# Antibody Fv substitutions against an EthD domain-containing protein

The target was an EthD domain-containing protein from leotiomyceta.

Target sequence: MTSTRQPQQLYAITIFGYKKEGMDEKEYHDYVSKSHAGHLKALLAKNHIVSYTMQHNTSQTRALLGQIHPGITAEKEADCDMVVQIVFRDIQDYLRVRQDPHWINVVNPDHVNFADGKRTKFVTGWYEIHVTNGLVVSK

Starting Fv, with heavy chain (HC) and light chain (LC) each numbered sequentially: VH: QVQLVQSGAEVKKPGASVKVSCKAFGYIFTSYFMHWVRQAPGQGLEWVGWIAPQFNTTNYAQKFQGRVTMTRDTSISTAYMELSRLRSDDTAVYYCARVEWLIMAMDIWGQGTMVTVSS VL: DIQMTQSPSSVSASVGDRVTIACRASESIKIGLNWYQQRPGKAPQLLIWAANSLESGVPSRFSGSGSGTDFTLTINSLQPEDFATYYCQQSKKTPWTFGGGTKLEIK

Predicted complex (target, then binder):
């Protein structure tokens, strides 16, 4: 079967995550980075997901914002603890992940162990790479 | 208001089937799982299964496998549970309950549908 | 299947008392434990999710604790409206399973 999909357009879902109340900051980031990601990353690769990334917003790394934007106010700083991006060429690749028994029985239930799920926010958009690995992406 | 409204009480004979409906109001139906739980008179709670309306996927407790079918109609935000080959020990109140996938808890319940199976 | 054992099966207490209800899982469920209240003739209502997270609108006299296999629901300063049956329920794996219930009677 030949694919008729020709566009090289990338899309992303971005997830803004919040730590479960009372959980230690280091414990949260370690758990998500190792245990939770460990449950999910092979399933994403199997379904042709282009990229799975995490940005860990810790007390230490938040200080970098003040070096970038001296005098920045709290209203300008996002308060999420985690930013996850999952990049795909076709939404159906990600929907297959969400329907997989491994996601349903292992990955999804794991969220209660670290996330304040009532605060979680999502956004989707088209996705572009202009520089990667220190190199400008041609064209 | 967020709520689940179920169909009315049913009286059935052994061997018949029953189909209970559960209509969702005040939230995006496809963004949540719908679980079904039953409670025999004077007894505790027993999980029957769930449906994910977004994907039309289901999971049933083994006890009900082969007798229960869960469906939905996303155009009217309604979930259904059909139980076939009824027997007297299926007499119970049947609840639908919403589950947010990130909290994995039944945060909104329907009012319940009494199903009585008697000969 | 994960079996949930709940104790006591019933308790009588007075308004103002502190009541503790125990729930034990047959294997570790980490913190995947929920508590529900069912008043007579009504559907259950969520009180606590993920062992200790209080559901919105639930009074602060309710609290949950525990992890692994042993969990506790505590009601401080019992009120007349707390007359109900309480159920624990595990959400770690299907089939989801409930404790046998604790009937709380208010004197």
């Amino acid at each position: 079967m030949t694919s008729t999909r020709q566009p090289q357009q990338l899309y992303a879902i971005t997830i803004f995550g919040y730590k479960k109340e009372g959980m230690d900051e280091k414990e949260y980031h370690d758990y998500v980075s190792k245990s939770h990601a460990g449950h999910l990353k092979a399933l994403l690769a199997k379904n042709h997901i282009v990229s799975y990334t995490m940005q860990h917003n810790t007390s230490q790394t938040r200080a970098l914002l003040g070096q970038i934007h001296p005098g920045i106010t709290a209203e300008k700083e996002a308060d999420c603890d985690m930013v996850v991006q999952i990049v795909f060429r076709d939404i159906q690749d990600y929907l297959r992940v969400r329907q997989d028994p491994h996601w349903i029985n292992v990955v999804n239930p794991d969220h209660v162990n670290f996330a304040d799920g009532k605060r979680t926010k999502f956004v989707t958009g088209w996705y572009e790479i202009h520089v990667t690995n220190g190199l400008v992406v041609s064209k | 208001q967020v709520q689940l409204v179920q169909s009315g009480a049913e009286v059935k004979k052994p061997g018949a089937s029953v189909k209970v409906s559960c209509k969702a109001f005040g939230y995006i139906f496809t963004s949540y799982f719908m679980h079904w739980v039953r409670q025999a008179p004077g007894q505790g709670l027993e999980w029957v299964g769930w449906i994910a309306p977004q994907f039309n996927t289901t999971n049933y407790a083994q006890k009900f496998q082969g007798r229960v079918t869960m469906t939905r109609d996303t155009s009217i935000s309604t979930a259904y549970m059909e139980l076939s080959r009824l027997r007297s020990d299926d007499t119970a109140v049947y609840y639908c309950a919403r589950v947010e996938w990130l909290i994995m808890a039944m945060d909104i319940w329907g009012q319940g549908t009494m199903v009585t199976v008697s000969s | 299947d994960i079996q949930m054992t709940q104790s006591p099966s019933s308790v009588s207490a007075s308004v103002g008392d502190r009541v503790t209800i125990a729930c034990r899982a047959s294997e570790s469920i980490k913190i995947g434990l929920n508590w529900y209240q069912q008043r007579p003739g009504k559907a259950p209502q969520l009180l606590i999710w993920a062992a200790n997270s209080l559901e919105s609108g639930v009074p602060s006299r309710f609290s949950g604790s525990g992890s692994g296999t042993d969990f506790t629901l505590t009601i401080n300063s019992l009120q007349p409206e707390d007359f109900a049956t309480y159920y624990c329920q595990q959400s770690k794996k299907t089939p989801w399973t409930f404790g046998g219930g604790t009937k709380l009677e208010i004197k």

All structures and outcomes here reflect how a prediction model saw the interface, and none was measured in a laboratory.

## CDR-L2 and CDR-H2

The first mutant, LC A50V, brought a large predicted loss of affinity against the starting design. LC Ala50 had rested lightly against target Lys20 and Val112, and with valine there the complex could not be modelled reliably. The branched side chain may have needed more room than the site offered. The starting design remained the current lead.

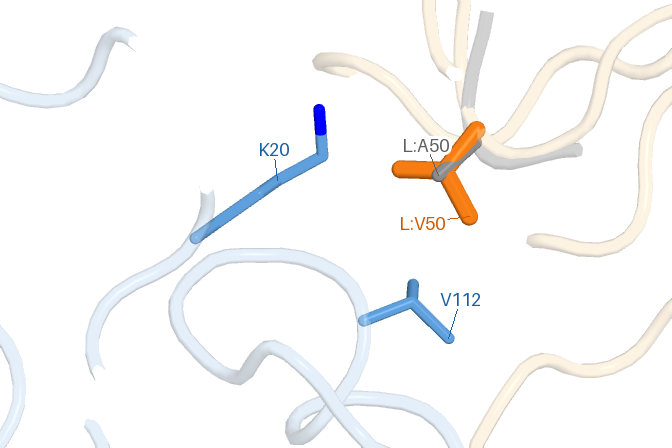
LC A50V is shown near target Lys20 and Val112, with the old side chain gray, the new one orange and target residues blue. Each close-up shows one of several predicted models, with close polar atoms joined by dashes; the discussion ignores those that don't recur across predictions.

With HC T57I, predicted affinity increased. The threonine in CDR-H2 had made no lasting contact, whereas isoleucine lay against target Gln99 and Ile104. A larger, nonpolar side chain probably extended the hydrophobic patch that HC Trp50 already formed with target Ile104. This mutant became the current lead.

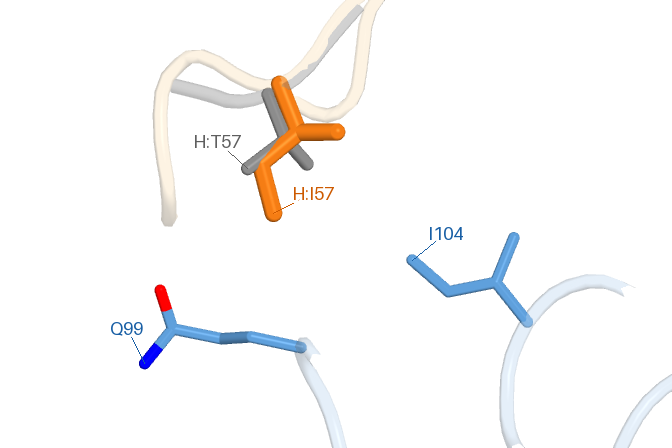
HC T57I is shown with target Gln99 and Ile104.

## CDR-H3 and the light-chain contacts

Combining HC W101Y with LC K30N/E55S was expected to reduce affinity sharply. HC Trp101 had nestled among target Arg98, Trp103, Asn108, His111 and Phe122. LC Lys30 had hydrogen-bonded to target Tyr31 and touched Asn113, while LC Glu55 had formed a salt bridge with target Lys118. The mutant had no dependable placement and was dropped. A smaller ring and a missing negative charge were plausible causes, but their effects could not be separated.

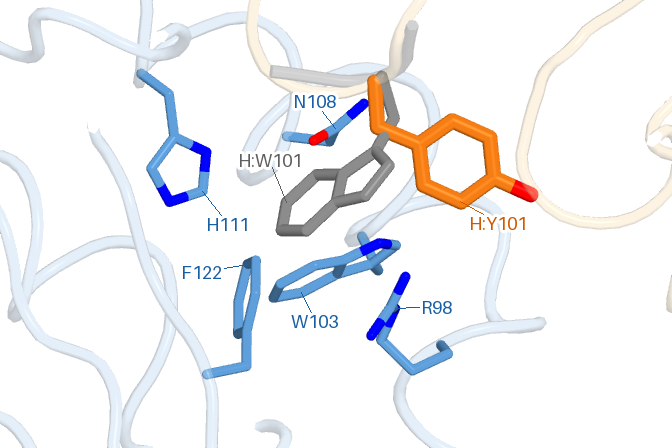
HC W101Y appears among target Arg98, Trp103, Asn108, His111 and Phe122.

LC K30G/I31H/W49Y gave a predicted gain and became the current lead. LC His31 kept the isoleucine's contacts with target Lys20 and Asn113, lost Val112 and added a backbone hydrogen bond to Asn113. LC Gly30 gave up the bond to target Tyr31, and LC Tyr49, a framework residue, retained target Lys118 but not Asp116. Elsewhere, HC Ile57 parted from target Ile104, and LC Ser53 from target Lys20. Glycine may have let CDR-L1 settle into its new backbone bond, though with so much lost, the contacts did not fully explain the gain.

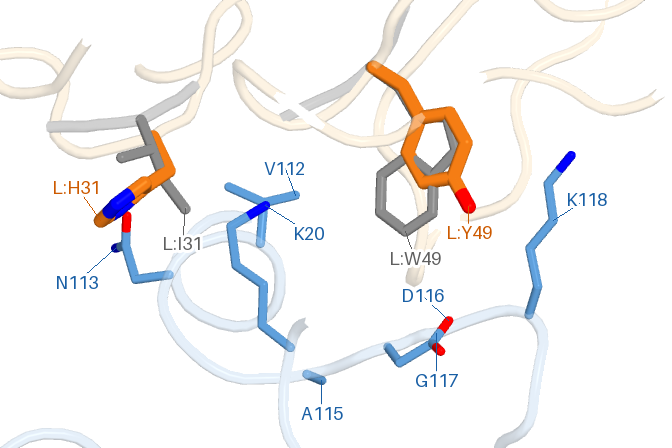
LC I31H/W49Y is shown with target Lys20, Val112, Asn113, Asp116 and Lys118.

HC I103W was expected to be a much weaker binder than the current lead. The isoleucine had fitted against target Gly117 and Lys118, and tryptophan left the binding geometry uncertain. Because glycine has no side chain, a residue facing it lies close to the target's backbone, which probably left too little space for an indole ring.

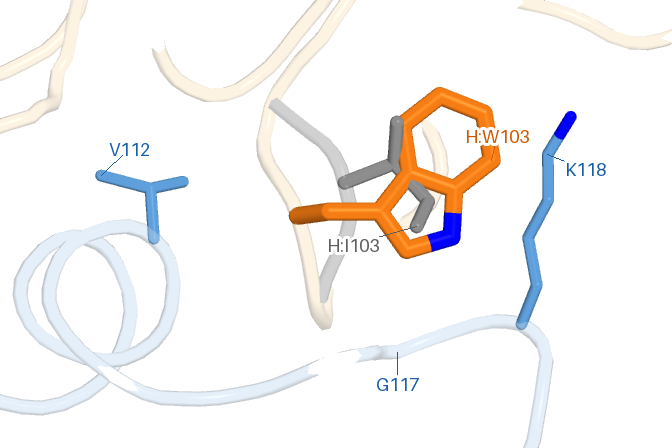
HC I103W appears beside target Val112, Gly117 and Lys118.

## Around target Asn108 and Pro109

Predicted affinity fell steeply with LC S91W. This CDR-L3 serine had only grazed target Pro109, and the mutant yielded no trustworthy complex. A light contact need not mean there is a cavity to fill, and tryptophan probably crowded either the target or the neighboring antibody loops. Serine was kept.

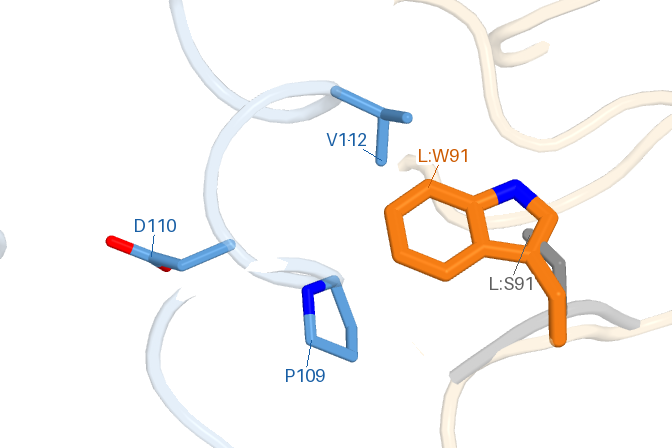
LC S91W is laid onto the earlier design's pose, near target Pro109, Asp110 and Val112.

HC I57N/M104N/M106L produced a predicted loss. HC Met104 had covered target Pro109 and Val112, and asparagine exchanged that nonpolar contact for a hydrogen bond to target Asn108. HC Asn57 only skimmed target Gln99 and Ile104, and neither residue at HC 106 engaged the target. HC Phe33 gained target Ile104 and LC Ala50 gained target Val112, but HC Trp101 lost target His111. The polar replacements may have cost more in packing than the new bond returned.

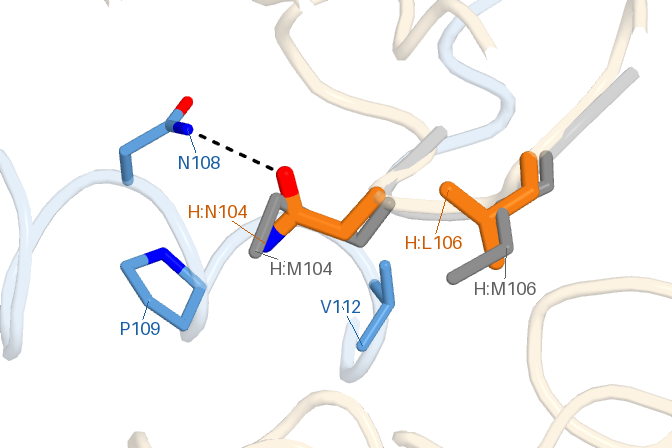
HC M104N/M106L is shown with target Asn108, Pro109 and Val112.

For HC W50K/I57T/M104H, predicted affinity decreased, leaving the current lead in place. HC His104 looked well accommodated, keeping target Pro109 and Val112 while hydrogen-bonding to the side chain and backbone of Asn108. However, HC Lys50 merely brushed target Ile104 and Asn105, where tryptophan had sat firmly against Ile104, and HC Trp101 again lost target His111. Undoing the favorable HC Ile57 and thinning the hydrophobic cover of target Ile104 probably outweighed anything histidine added.

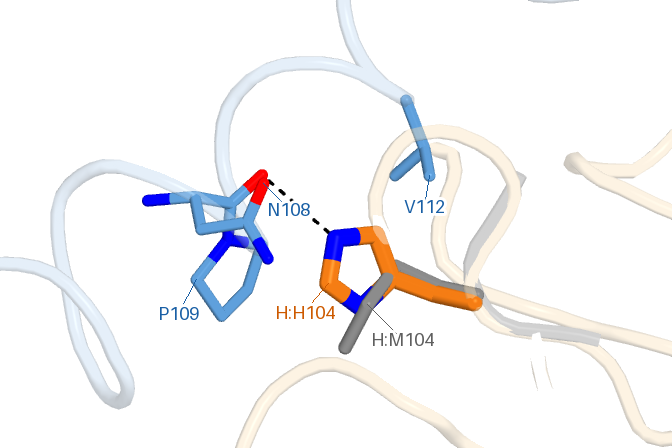
HC M104H appears with target Asn108, Pro109 and Val112.

## Target Lys20 and the stretch from His111 to Phe122

HC A52Y together with LC H31L/Y49W was expected to enhance affinity, and this mutant became the current lead. LC Leu31 preserved the contacts with target Lys20 and Asn113, including the backbone hydrogen bond, which therefore did not require histidine. The restored LC Trp49 reached target Asp116 as well as Lys118, and LC Ser53 regained its bond to target Lys20. HC Tyr52 just reached target Arg98, where alanine had made no stable contact. The gain could not be assigned to any one substitution.

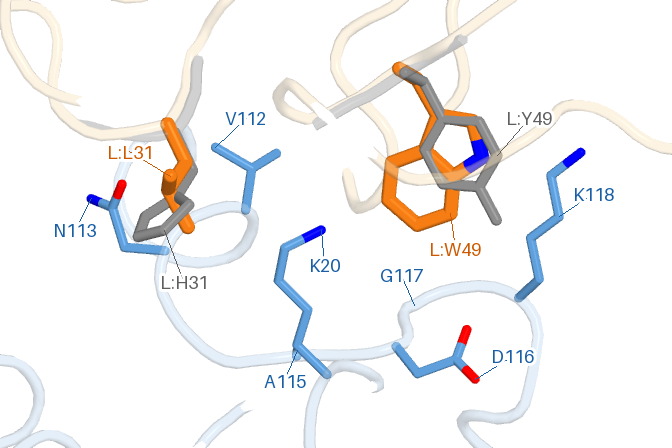
LC H31L/Y49W is shown with target Lys20, Asn113, Asp116 and Lys118.

A large predicted loss followed HC L102P with LC N52H/S56G. HC Leu102 had spanned target His111, Gly117, Thr120 and Phe122, but proline reached only His111 and Gly117. LC His52 lost the asparagine's hydrogen bond to target Lys20, and LC Gly56 lost a faint contact with target Lys118. Proline is shorter than leucine and restricts the backbone, so it may have both underfilled the site and strained CDR-H3, although the LC substitutions could also have contributed.

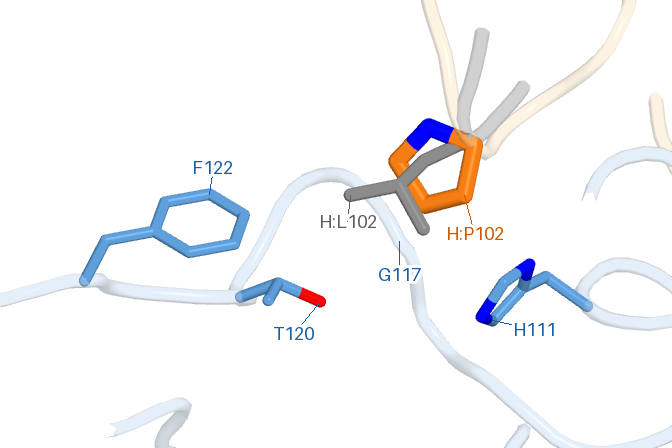
HC L102P appears among target His111, Gly117, Thr120 and Phe122.

## LC positions 49 and 50

LC W49F left predicted affinity about the same and was not carried forward. Phenylalanine stayed against target Lys118 but no longer reached Asp116, and HC Leu102 lost its contact with target Gly117. This suggested that an aromatic face beside the lysine supplied most of what LC position 49 contributed, with ring size mattering little.

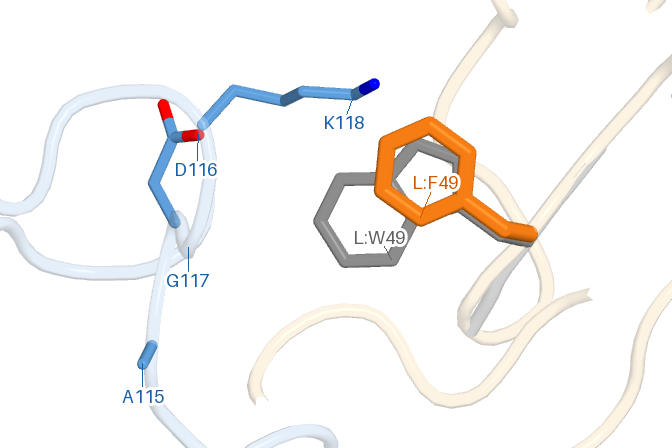
LC W49F is shown beside target Ala115, Asp116, Gly117 and Lys118.

The mutant carrying HC Y52W and LC W49Y/S91A was expected to bind about as well as the current lead, which was retained. HC Trp52 settled against target Arg98, Trp103 and Ile104, but HC Phe55 lost its hold on that arginine. LC Tyr49 kept only target Lys118, and LC Ala91 grazed target Pro109 as serine had. The gains and losses may have cancelled, with the new tryptophan partly taking over surface that a neighbor had already covered.

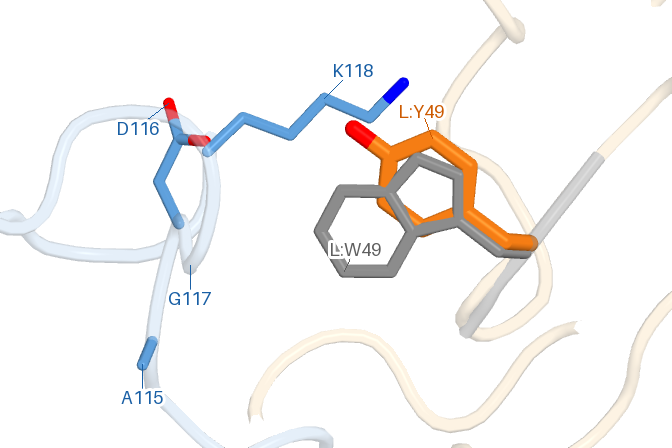
LC W49Y appears beside target Ala115, Asp116, Gly117 and Lys118.

With LC A50D, predicted affinity decreased greatly. In the current lead, LC Ala50 had hydrogen-bonded through its backbone to target Lys20, while the mutant could not be placed with any certainty. An acidic residue near a lysine can form a salt bridge, but only with suitable space and geometry. Since nonpolar valine had also fared badly, limited room was the simplest shared explanation.

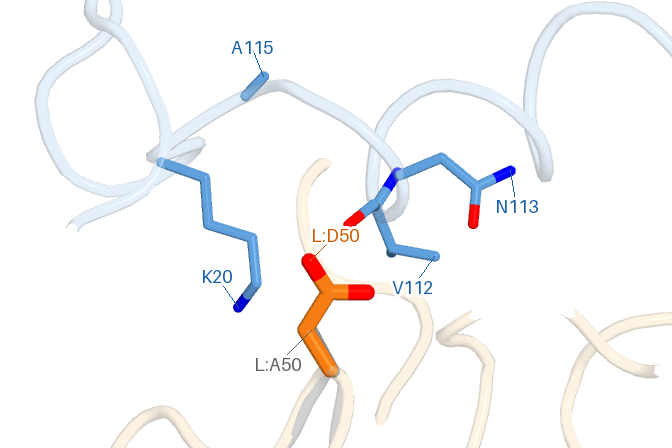
LC A50D is laid onto the earlier design's pose, near target Lys20, Val112, Asn113 and Ala115.

LC W49S/A50Q/K92W was expected to be a far weaker binder. LC Gln50 kept the backbone bond to target Lys20, lay against Lys20 and Val112, and hydrogen-bonded to the target backbone at Val112 and Ala115. LC Trp92 met target Pro109 and Asp110, where lysine had only skimmed Asn105 and Pro109. LC Ser49, however, lost contact with the target. Removing the aromatic ring may have been costly, and fitting glutamine into a tight site may have carried a penalty that its added contacts concealed.

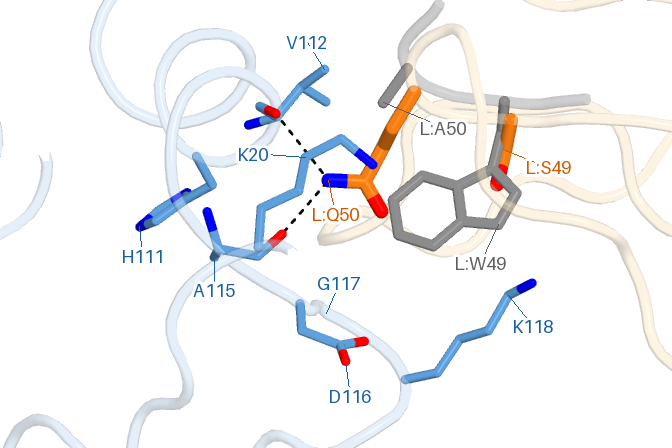
LC W49S/A50Q is shown with target Lys20, Val112, Ala115, Asp116 and Lys118.

## The heavy-chain hydrophobic surface

HC F33V/M104S with LC N52Y led to a predicted loss. HC Val33 lost the phenylalanine's light contacts with target Ile104 and Asn108, and HC Ser104 only brushed target Asn108 and the Pro109 and Val112 surface that methionine had covered. LC Tyr52 traded the hydrogen bond to target Lys20 for packing against it and a bond to the backbone of target Glu21. HC Tyr52 also gained a bond to target Arg98. These additions apparently did not make up for the smaller HC side chains.

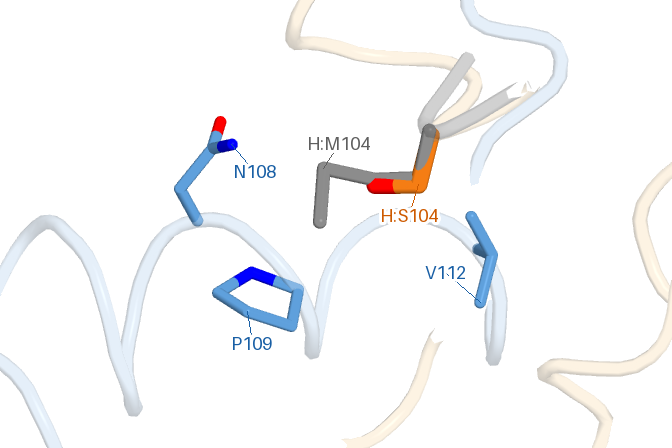
HC M104S appears with target Asn108, Pro109 and Val112.

HC W50Y/I57P/L102F was expected to reduce affinity. HC Tyr50 hydrogen-bonded to target Asn105 instead of covering Ile104, and HC Pro57 lost target Gln99. HC Phe102 kept target His111 and Phe122, gained Trp103 and a backbone bond to Asn108, and left Gly117 and Thr120. Meanwhile HC Trp101 lost target His111 and Phe122, and HC Phe55 lost target Arg98. The new phenyl ring may have competed with the adjacent tryptophan for the same surface.

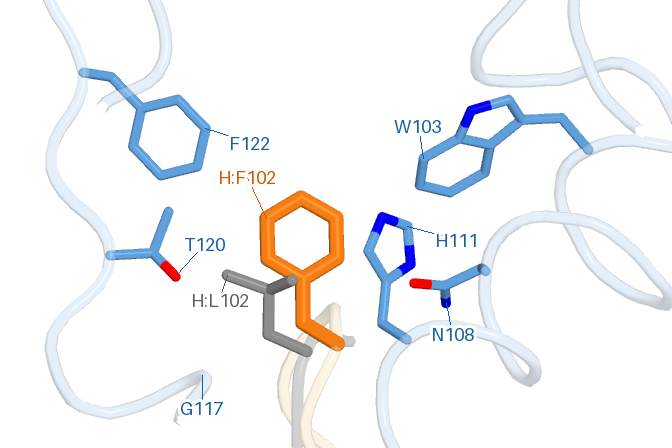
HC L102F is shown among target Trp103, Asn108, His111, Gly117, Thr120 and Phe122.

Predicted affinity dropped far below that of the current lead with HC F33E/F55N/L102T. HC Phe55 had lain across target Leu95, Arg98 and Gln99, whereas asparagine kept only a glancing contact with Gln99. HC Thr102 touched target Gly117 and hydrogen-bonded to its backbone but lost His111, Thr120 and Phe122. HC Glu33 made no lasting contact, and HC Trp101 lost target His111. Every substitution replaced a hydrophobic side chain with a polar one, so lost nonpolar burial was the likely cause.

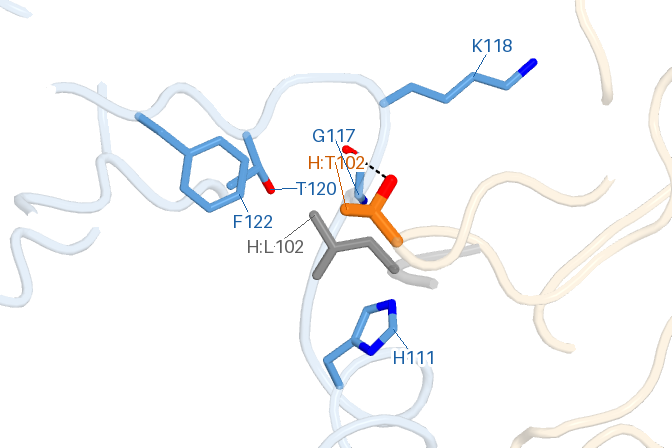
HC L102T appears among target His111, Gly117, Lys118, Thr120 and Phe122.

## The whole interface

The best design overall carried HC A52Y/T57I and LC K30G/I31L, with LC position 49 back at its original tryptophan. It was expected to be a much stronger binder than the starting Fv, and its interface was modelled with confidence.

Final sequence: VH: QVQLVQSGAEVKKPGASVKVSCKAFGYIFTSYFMHWVRQAPGQGLEWVGWIYPQFNITNYAQKFQGRVTMTRDTSISTAYMELSRLRSDDTAVYYCARVEWLIMAMDIWGQGTMVTVSS VL: DIQMTQSPSSVSASVGDRVTIACRASESIGLGLNWYQQRPGKAPQLLIWAANSLESGVPSRFSGSGSGTDFTLTINSLQPEDFATYYCQQSKKTPWTFGGGTKLEIK

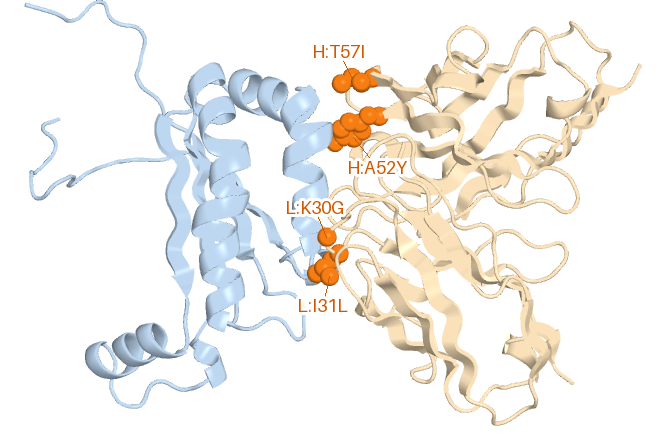
The final complex is shown with the target pale blue, the binder pale orange and the side chains that differ from the start as orange spheres.

The predictions favored a hydrophobic CDR-H3 at the center of the interface. HC Trp101 lay among target Arg98, Trp103, Asn108, His111 and Phe122, and HC Leu102 extended that cover to target Gly117 and Thr120. HC Ile103 met target Gly117 and Lys118, and HC Met104 covered target Pro109 and Val112. Aromatic HC Trp50 and Phe55 and aliphatic HC Ile57 suited the target surface from Leu95 to Ile104. Of the retained substitutions, only HC T57I was shown to give a predicted gain by itself.

On the light chain, the predictions favored an aromatic ring at position 49 beside target Lys118, and small residues at positions 50 and 91. LC Gly30 and Leu31 accompanied a backbone hydrogen bond to target Asn113. The best design also kept LC Asn52 and Ser53 bonded to target Lys20 and LC Glu55 paired with target Lys118, though none of these was tested alone.

The predictions most clearly disfavored added bulk at LC 50, LC 91 and HC 103. Mutants that replaced HC Leu102, or made the heavy chain's hydrophobic contacts polar, also lost predicted affinity, always with several substitutions at once. New hydrogen bonds did not rescue them, so the predictions favored preserving the close nonpolar fit before adding polar contacts.